Side-chain replacements in a nanobody against a phage gp6-like head-tail connector protein

The target was the phage gp6-like head-tail connector protein from Eubacteriales.

Target sequence: MKVSEIEEMYLIDYLRLDDPEEAEKREIGIALVSAREYVKTYTGLSEEEIDQHEDITIAVCILVADMFENKSLYLDYKSKETNKTVEAILGMHSVNLI

Starting nanobody, numbered sequentially along the chain: QVQLVESGGGLVQAGGSLRLSCAASGFTSHILLMNWFRRAPGKEREFVAAIMEPDGKAFYTDSVQGRFTISRDHAKNTVSLQMNSLRPEDTAVYYCAANTYYNRKYSEYWGQGTRVTVSA

Here is the predicted structure of the unmutated complex.
Amino acid sequence: MKVSEIEEMYLIDYLRLDDPEEAEKREIGIALVSAREYVKTYTGLSEEEIDQHEDITIAVCILVADMFENKSLYLDYKSKETNKTVEAILGMHSVNLI
Amino acid sequence: QVQLVESGGGLVQAGGSLRLSCAASGFTSHILLMNWFRRAPGKEREFVAAIMEPDGKAFYTDSVQGRFTISRDHAKNTVSLQMNSLRPEDTAVYYCAANTYYNRKYSEYWGQGTRVTVSA
Repeated sequence: MKVSEIEEMYLIDYLRLDDPEEAEKREIGIALVSAREYVKTYTGLSEEEIDQHEDITIAVCILVADMFENKSLYLDYKSKETNKTVEAILGMHSVNLI
Repeated sequence: QVQLVESGGGLVQAGGSLRLSCAASGFTSHILLMNWFRRAPGKEREFVAAIMEPDGKAFYTDSVQGRFTISRDHAKNTVSLQMNSLRPEDTAVYYCAANTYYNRKYSEYWGQGTRVTVSA
């Protein structure tokens, strides 16, 4: 599954949300947008290049889970303690970082 | 107490195969995904493979795609990594990790690692 193919319904199932409220669905949607933007900024890759690496999909899903737990917006999330799985995946593909 | 215990590492010749196993115990929350990472001497950890819930979809880093297969046994609460067509560059300590989401808390757990050596 590619990053561009991630649907909100998949994330609802992934997080095991039973009958989520409309507000929770919106939070998932915002987190997904924020996670995609975080990945683009971190790696320096285009959306097309990101979709060539299906392991980046794992990083996006983890970022959504973390953002949803903390109810963090993209700007707040850019602080520091990035999950080790996310760092390992994105670092392998980044053109911005060595 | 949450524990992840890897096994199955060893010495193998290039072109050979190994099967790693990771036993998960003490988890009171639902595991979102289980991962394999590796660390070669003097290098940073790199992602190898993941298997996600609920659909059991597997994801692989580019360098192992088509050679490694991750699988999960829900009855035994284990994850395995079948490594085929091994190359010397696959030499590393392989770590199992689990990511959980329970009661709106996200957590990541790591095993101690199992060593894999692939000789030319």

All structures and outcomes were computed, with each mutant judged by a score of its predicted interface rather than by experiment.

1. Replacing nanobody Glu108 with Ser, in CDR3, was predicted to diminish binding. The glutamate had hydrogen-bonded to target Asn83 and Thr85 and to the backbone of Lys84. Serine may have been too short to maintain that network, although the mutant could not be placed reliably enough to tell. The starting design remained the running best.

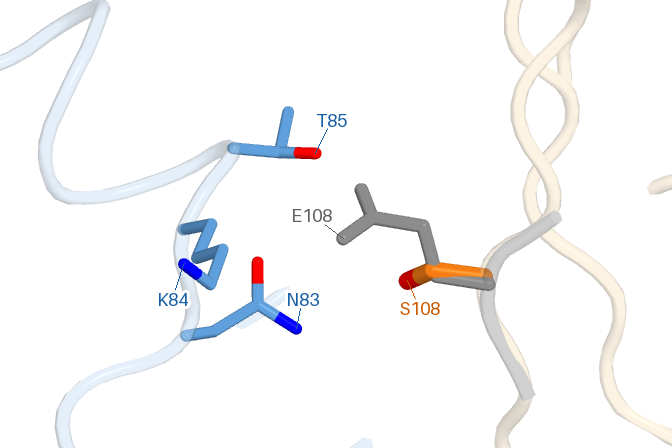
Glu108 to Ser, with the old side chain in gray, the new one in orange, and target Asn83, Lys84 and Thr85 in blue. Each close-up shows one of several predicted models, with close polar atoms joined by dashes; the text counts only contacts that most of the models share.

2. Leu32 to Ile in CDR1, together with Tyr101 to Phe in CDR3, gave higher predicted affinity. Residue 32 stayed against target Tyr14, while the ring at 101 kept target Leu15 and Phe68 and exchanged Glu69 for Ala65. A ring without a hydroxyl plausibly suited these nonpolar neighbours, but the gain could not be assigned to either replacement alone. Both were carried forward.

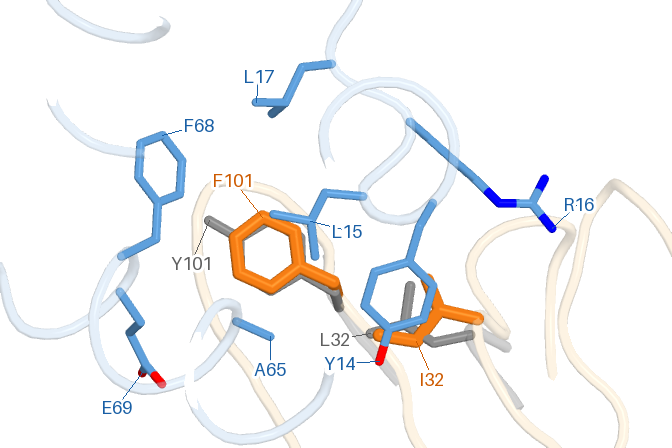
Leu32 to Ile and Tyr101 to Phe, with target Tyr14, Leu15, Ala65, Phe68 and Glu69.

3. Ala50 to Ser, in CDR2, was predicted to be harmless but brought no gain. Both small side chains rested against target Ile58, suggesting that there was room for a hydroxyl but little for it to do beside a hydrocarbon. The running best kept alanine.

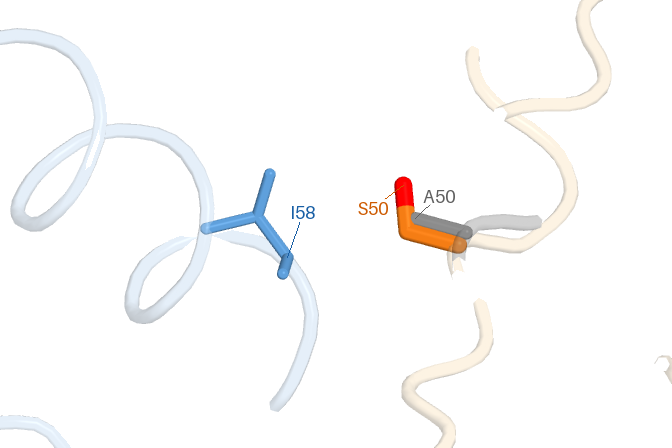
Ala50 to Ser, beside target Ile58.

4. Tyr106 to Asn, in CDR3, left predicted affinity about the same. Tyrosine had lain against target Ile62, Ala65 and Thr82. Of these, asparagine kept only Ala65, but it added a hydrogen bond to target Asp66 and preserved the backbone bond to Glu69. The polar contact may have offset the lost packing. The replacement was not retained.

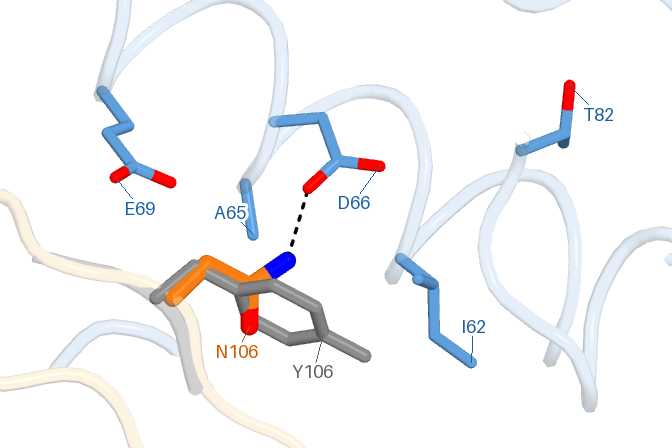
Tyr106 to Asn, with target Ile62, Ala65, Asp66, Glu69 and Thr82.

5. The CDR2 mutant Glu53 to Asp was roughly equivalent by the score. Glutamate had only grazed target Arg16, whereas aspartate formed a salt bridge with it. Nanobody His30 also engaged that arginine, but Ser29 and Ile31 lost their backbone hydrogen bonds to it. The arginine seemed simply to have traded partners, and the running best was unchanged.

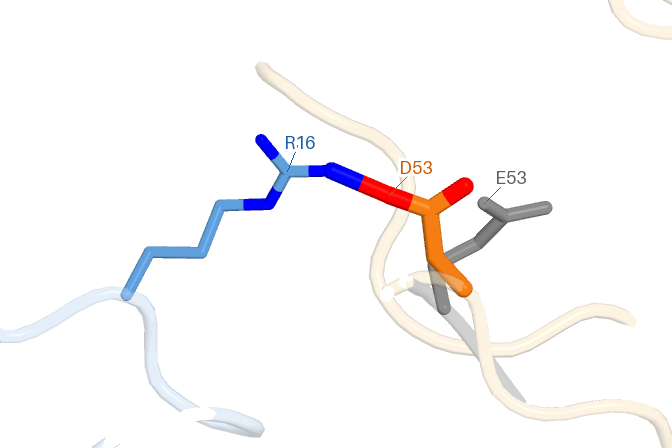
Glu53 to Asp, beside target Arg16.

6. Glu108 to Ser, now made in the design carrying Ile32 and Phe101, was predicted to be harmless. Serine made no persistent contact, but the glutamate it replaced had bonded only to target Thr85, without the wider network of the starting design. There may therefore have been less to lose than in the first mutant. Glu108 stayed.

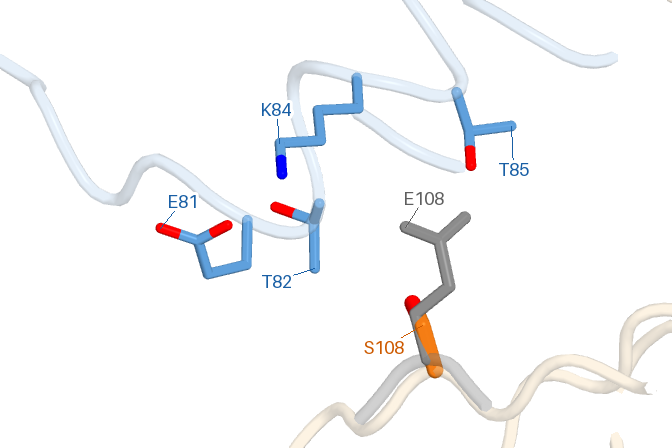
Glu108 to Ser, with target Glu81, Thr82, Lys84 and Thr85.

7. Ser29 to Phe, in CDR1, made little difference to predicted binding. The ring found no lasting partner, and the backbone hydrogen bonds from nanobody residues 29 and 31 to target Arg16 disappeared, while nanobody His30 settled against the arginine. These CDR1 contacts again appeared interchangeable, and serine was kept.

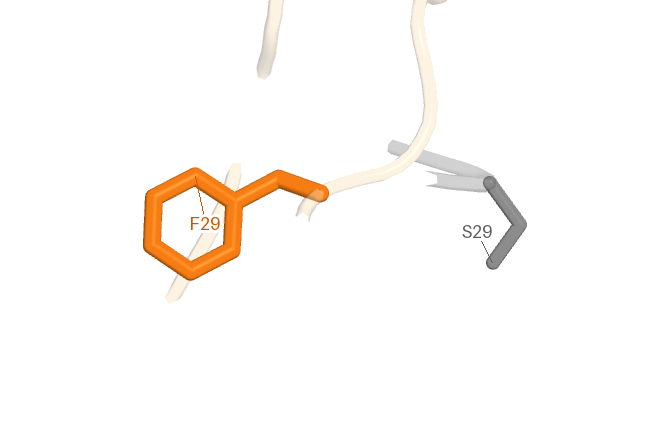
Ser29 to Phe, with the old binder laid onto the new pose and no target residue near enough to draw.

8. With Ile32 to Tyr, predicted affinity was lower. Tyrosine still touched target Tyr14, but nanobody Ser29 and Ile31 lost their backbone bonds to target Arg16, and nanobody Asp55 lost its hydrogen bond to target Tyr10. New contacts elsewhere, including one from nanobody Pro54 to target Tyr10, did not make up the difference. The bulky ring probably fitted less well than an aliphatic side chain and unsettled the nearby loops. The running best kept Ile32.

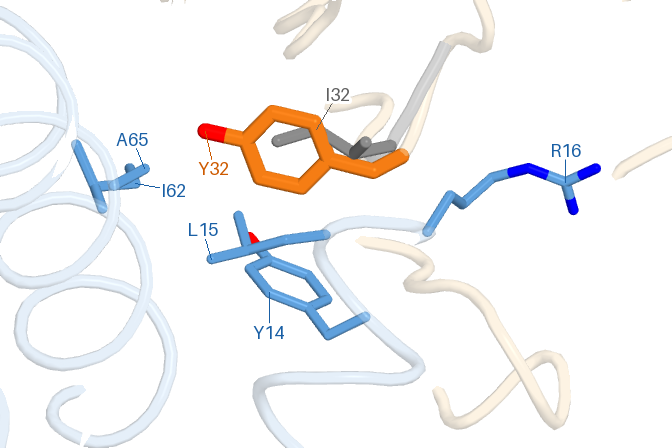
Ile32 to Tyr, with target Tyr14, Leu15, Arg16, Ile62 and Ala65.

9. Leu33 to Val in CDR1, combined with Phe101 to Leu in CDR3, was predicted to diminish binding greatly. Leu33 had covered target Ile58 and Ile62, and Phe101 had met target Leu15, Ala65 and Phe68. Shrinking both may have removed too much hydrophobic packing, but no dependable model of the complex emerged to show this or to divide the blame. Neither replacement was kept.

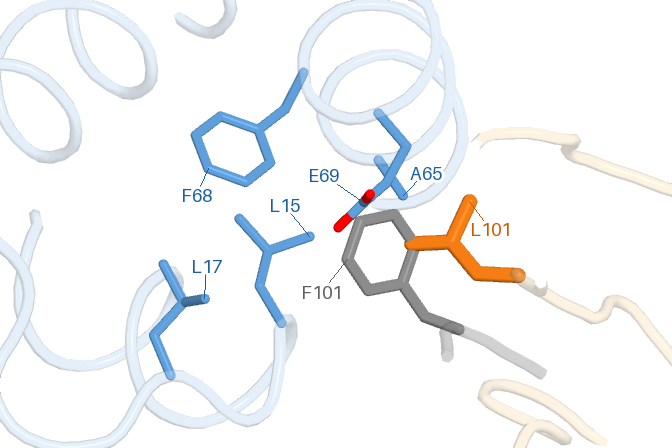
Phe101 to Leu in the double mutant, with target Leu15, Leu17, Ala65, Phe68 and Glu69.

10. Phe101 to Leu on its own was inferior by the score. Leucine still reached target Leu15 but no longer Ala65 or Phe68, suggesting that an aromatic ring was needed to span the patch. The loss was smaller than in the double mutant, which implied that Leu33 to Val had added to the damage there. Phe101 remained.

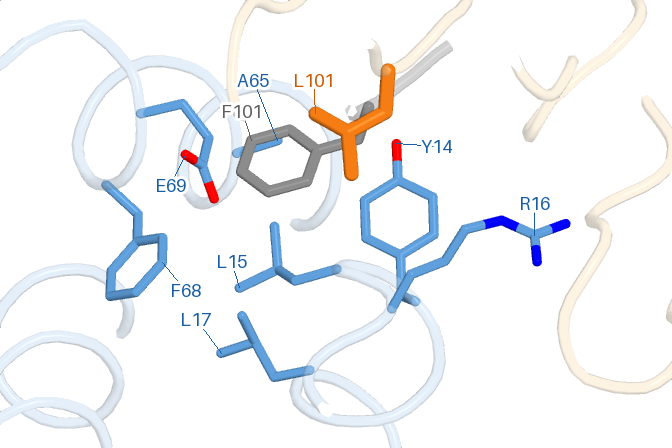
Phe101 to Leu alone, with target Tyr14, Leu15, Ala65, Phe68 and Glu69.

11. Ile31 to Pro, in CDR1, was predicted to be neutral. The hydrogen bond from this position to target Arg16 used the backbone and survived the change of side chain, which may explain the tolerance. Nearby, nanobody His30 took over from Ser29 as a backbone partner of the arginine. Proline was not carried forward.

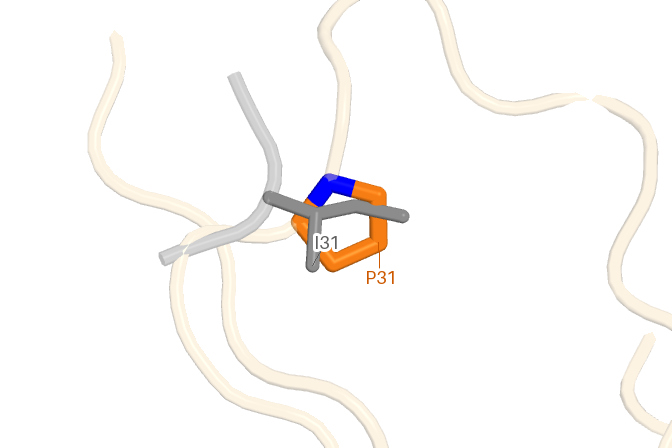
Ile31 to Pro, with no target residue close enough to be shown.

12. Tyr106 to Leu was predicted to boost binding. Leucine gave up target Ile62 and Thr82, kept Ala65 and the backbone bond to Glu69, and came to lie against Asp66. Nanobody Asn99 now touched target Ile62 and hydrogen-bonded to target Asn83. Since asparagine at 106 had brought no gain, removing the ring seemed insufficient, and a compact nonpolar side chain probably fitted this helical surface more closely. The mutant became the running best.

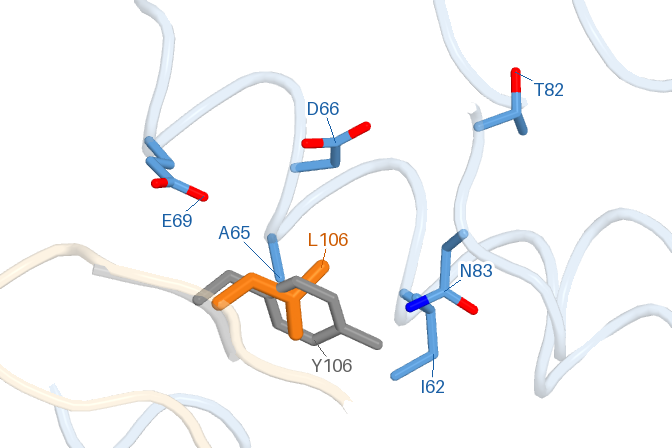
Tyr106 to Leu, with target Ile62, Ala65, Asp66, Glu69, Thr82 and Asn83.

13. Pro54 to His, in CDR2, was superior by the score. In the running best, proline had touched only target Tyr14, whereas histidine lay across Tyr10, Asp13 and Tyr14 on one face of a target helix. Broader coverage, or release from proline's backbone constraint, may have outweighed the contacts that nanobody Met52 lost with target Tyr10 and Ile58. His54 was carried forward.

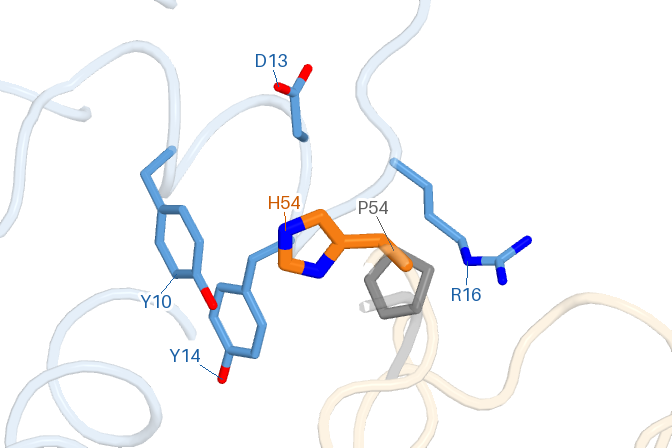
Pro54 to His, with target Tyr10, Asp13, Tyr14 and Arg16.

14. After His54 to Ile, predicted affinity was essentially unchanged. Isoleucine retained target Asp13 and Tyr14 but lost Tyr10. Neither the imidazole ring nor its contact with that tyrosine therefore appeared necessary for the advantage over proline. The running best kept histidine.

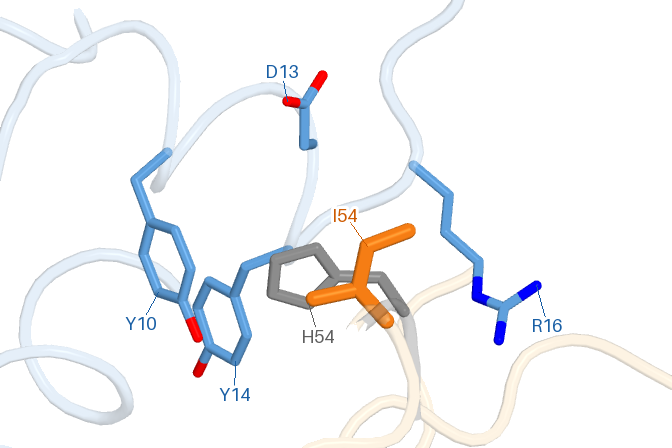
His54 to Ile, with target Tyr10, Asp13, Tyr14 and Arg16.

15. Asp55 to Gly in CDR2, paired with Lys105 to Arg in CDR3, was predicted to be very harmful. Nanobody Asp55 had both leaned on and hydrogen-bonded to target Tyr10, while glycine held no stable contact. Arginine met target Glu69 as lysine had. Nanobody His54 also lost target Tyr14, and nanobody Leu33 lost target Ile58. The contacts pointed toward the glycine, which could also have loosened CDR2, but neither replacement was tested alone. Both were discarded.

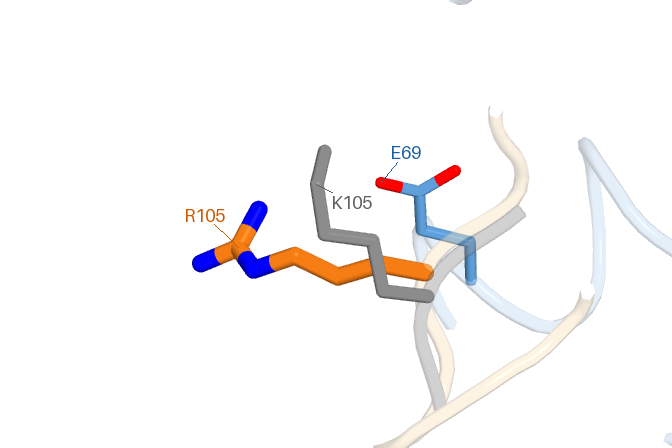
Lys105 to Arg, beside target Glu69.

16. Ile32 to Leu with His54 to Val scored about level with the running best. Leucine preserved the contacts with target Tyr14 and Leu15, and valine those with target Tyr10, Asp13 and Tyr14. Unless opposing effects cancelled, both positions accepted these alternatives, which also hinted that the second mutant's gain had owed more to Phe101 than to Ile32. Neither replacement was adopted.

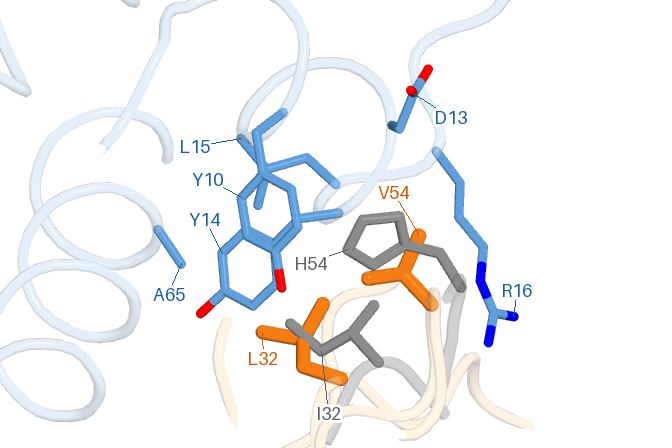
Ile32 to Leu and His54 to Val, with target Tyr10, Asp13, Tyr14 and Leu15.

The best design overall was mutant 13, which carried Leu32 to Ile, Pro54 to His, Tyr101 to Phe and Tyr106 to Leu. Its predicted affinity was far higher than that of the starting design, and its interface was modelled with confidence.

Final sequence: QVQLVESGGGLVQAGGSLRLSCAASGFTSHIILMNWFRRAPGKEREFVAAIMEHDGKAFYTDSVQGRFTISRDHAKNTVSLQMNSLRPEDTAVYYCAANTFYNRKLSEYWGQGTRVTVSA

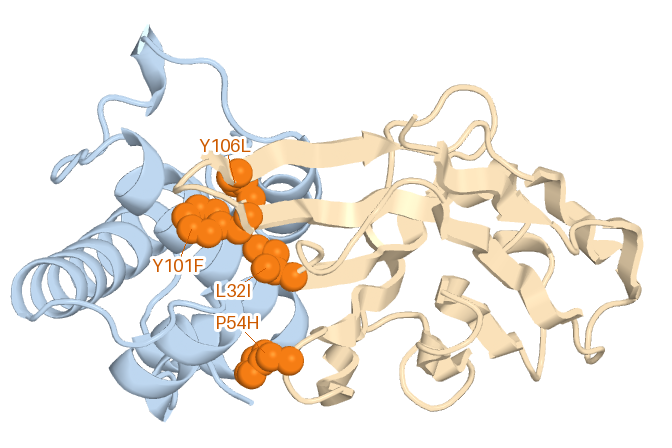
The whole final complex, with the target in pale blue, the nanobody in pale orange and the side chains that differ from the start as orange spheres.

The predictions favored a binder that covered the target's helices with nonpolar side chains of well-matched size. This meant phenylalanine at nanobody position 101 across target Leu15, Ala65 and Phe68, and leucine at 106 against target Ala65 and Asp66. It also meant isoleucine or leucine at 32 beside target Tyr14 and Leu15, and probably leucine at 33 over target Ile58 and Ile62. At nanobody position 54, histidine was preferred to proline, with isoleucine and apparently valine serving about as well against target Asp13 and Tyr14. Nanobody Phe37, Phe47, Met52, Phe59 and Trp110 supplied further packing in the model but were never varied.

Polar contacts counted less consistently. Rearranging the bonds around target Arg16 brought no predicted gain, and nanobody Glu108 mattered in the design where it held a wider network, while nanobody Asp55 seemed worth preserving against target Tyr10. The changes to avoid, by these predictions, were a bulky tyrosine at 32, leucine in place of the ring at 101 (especially with valine at 33), and glycine at 55 combined with arginine at 105.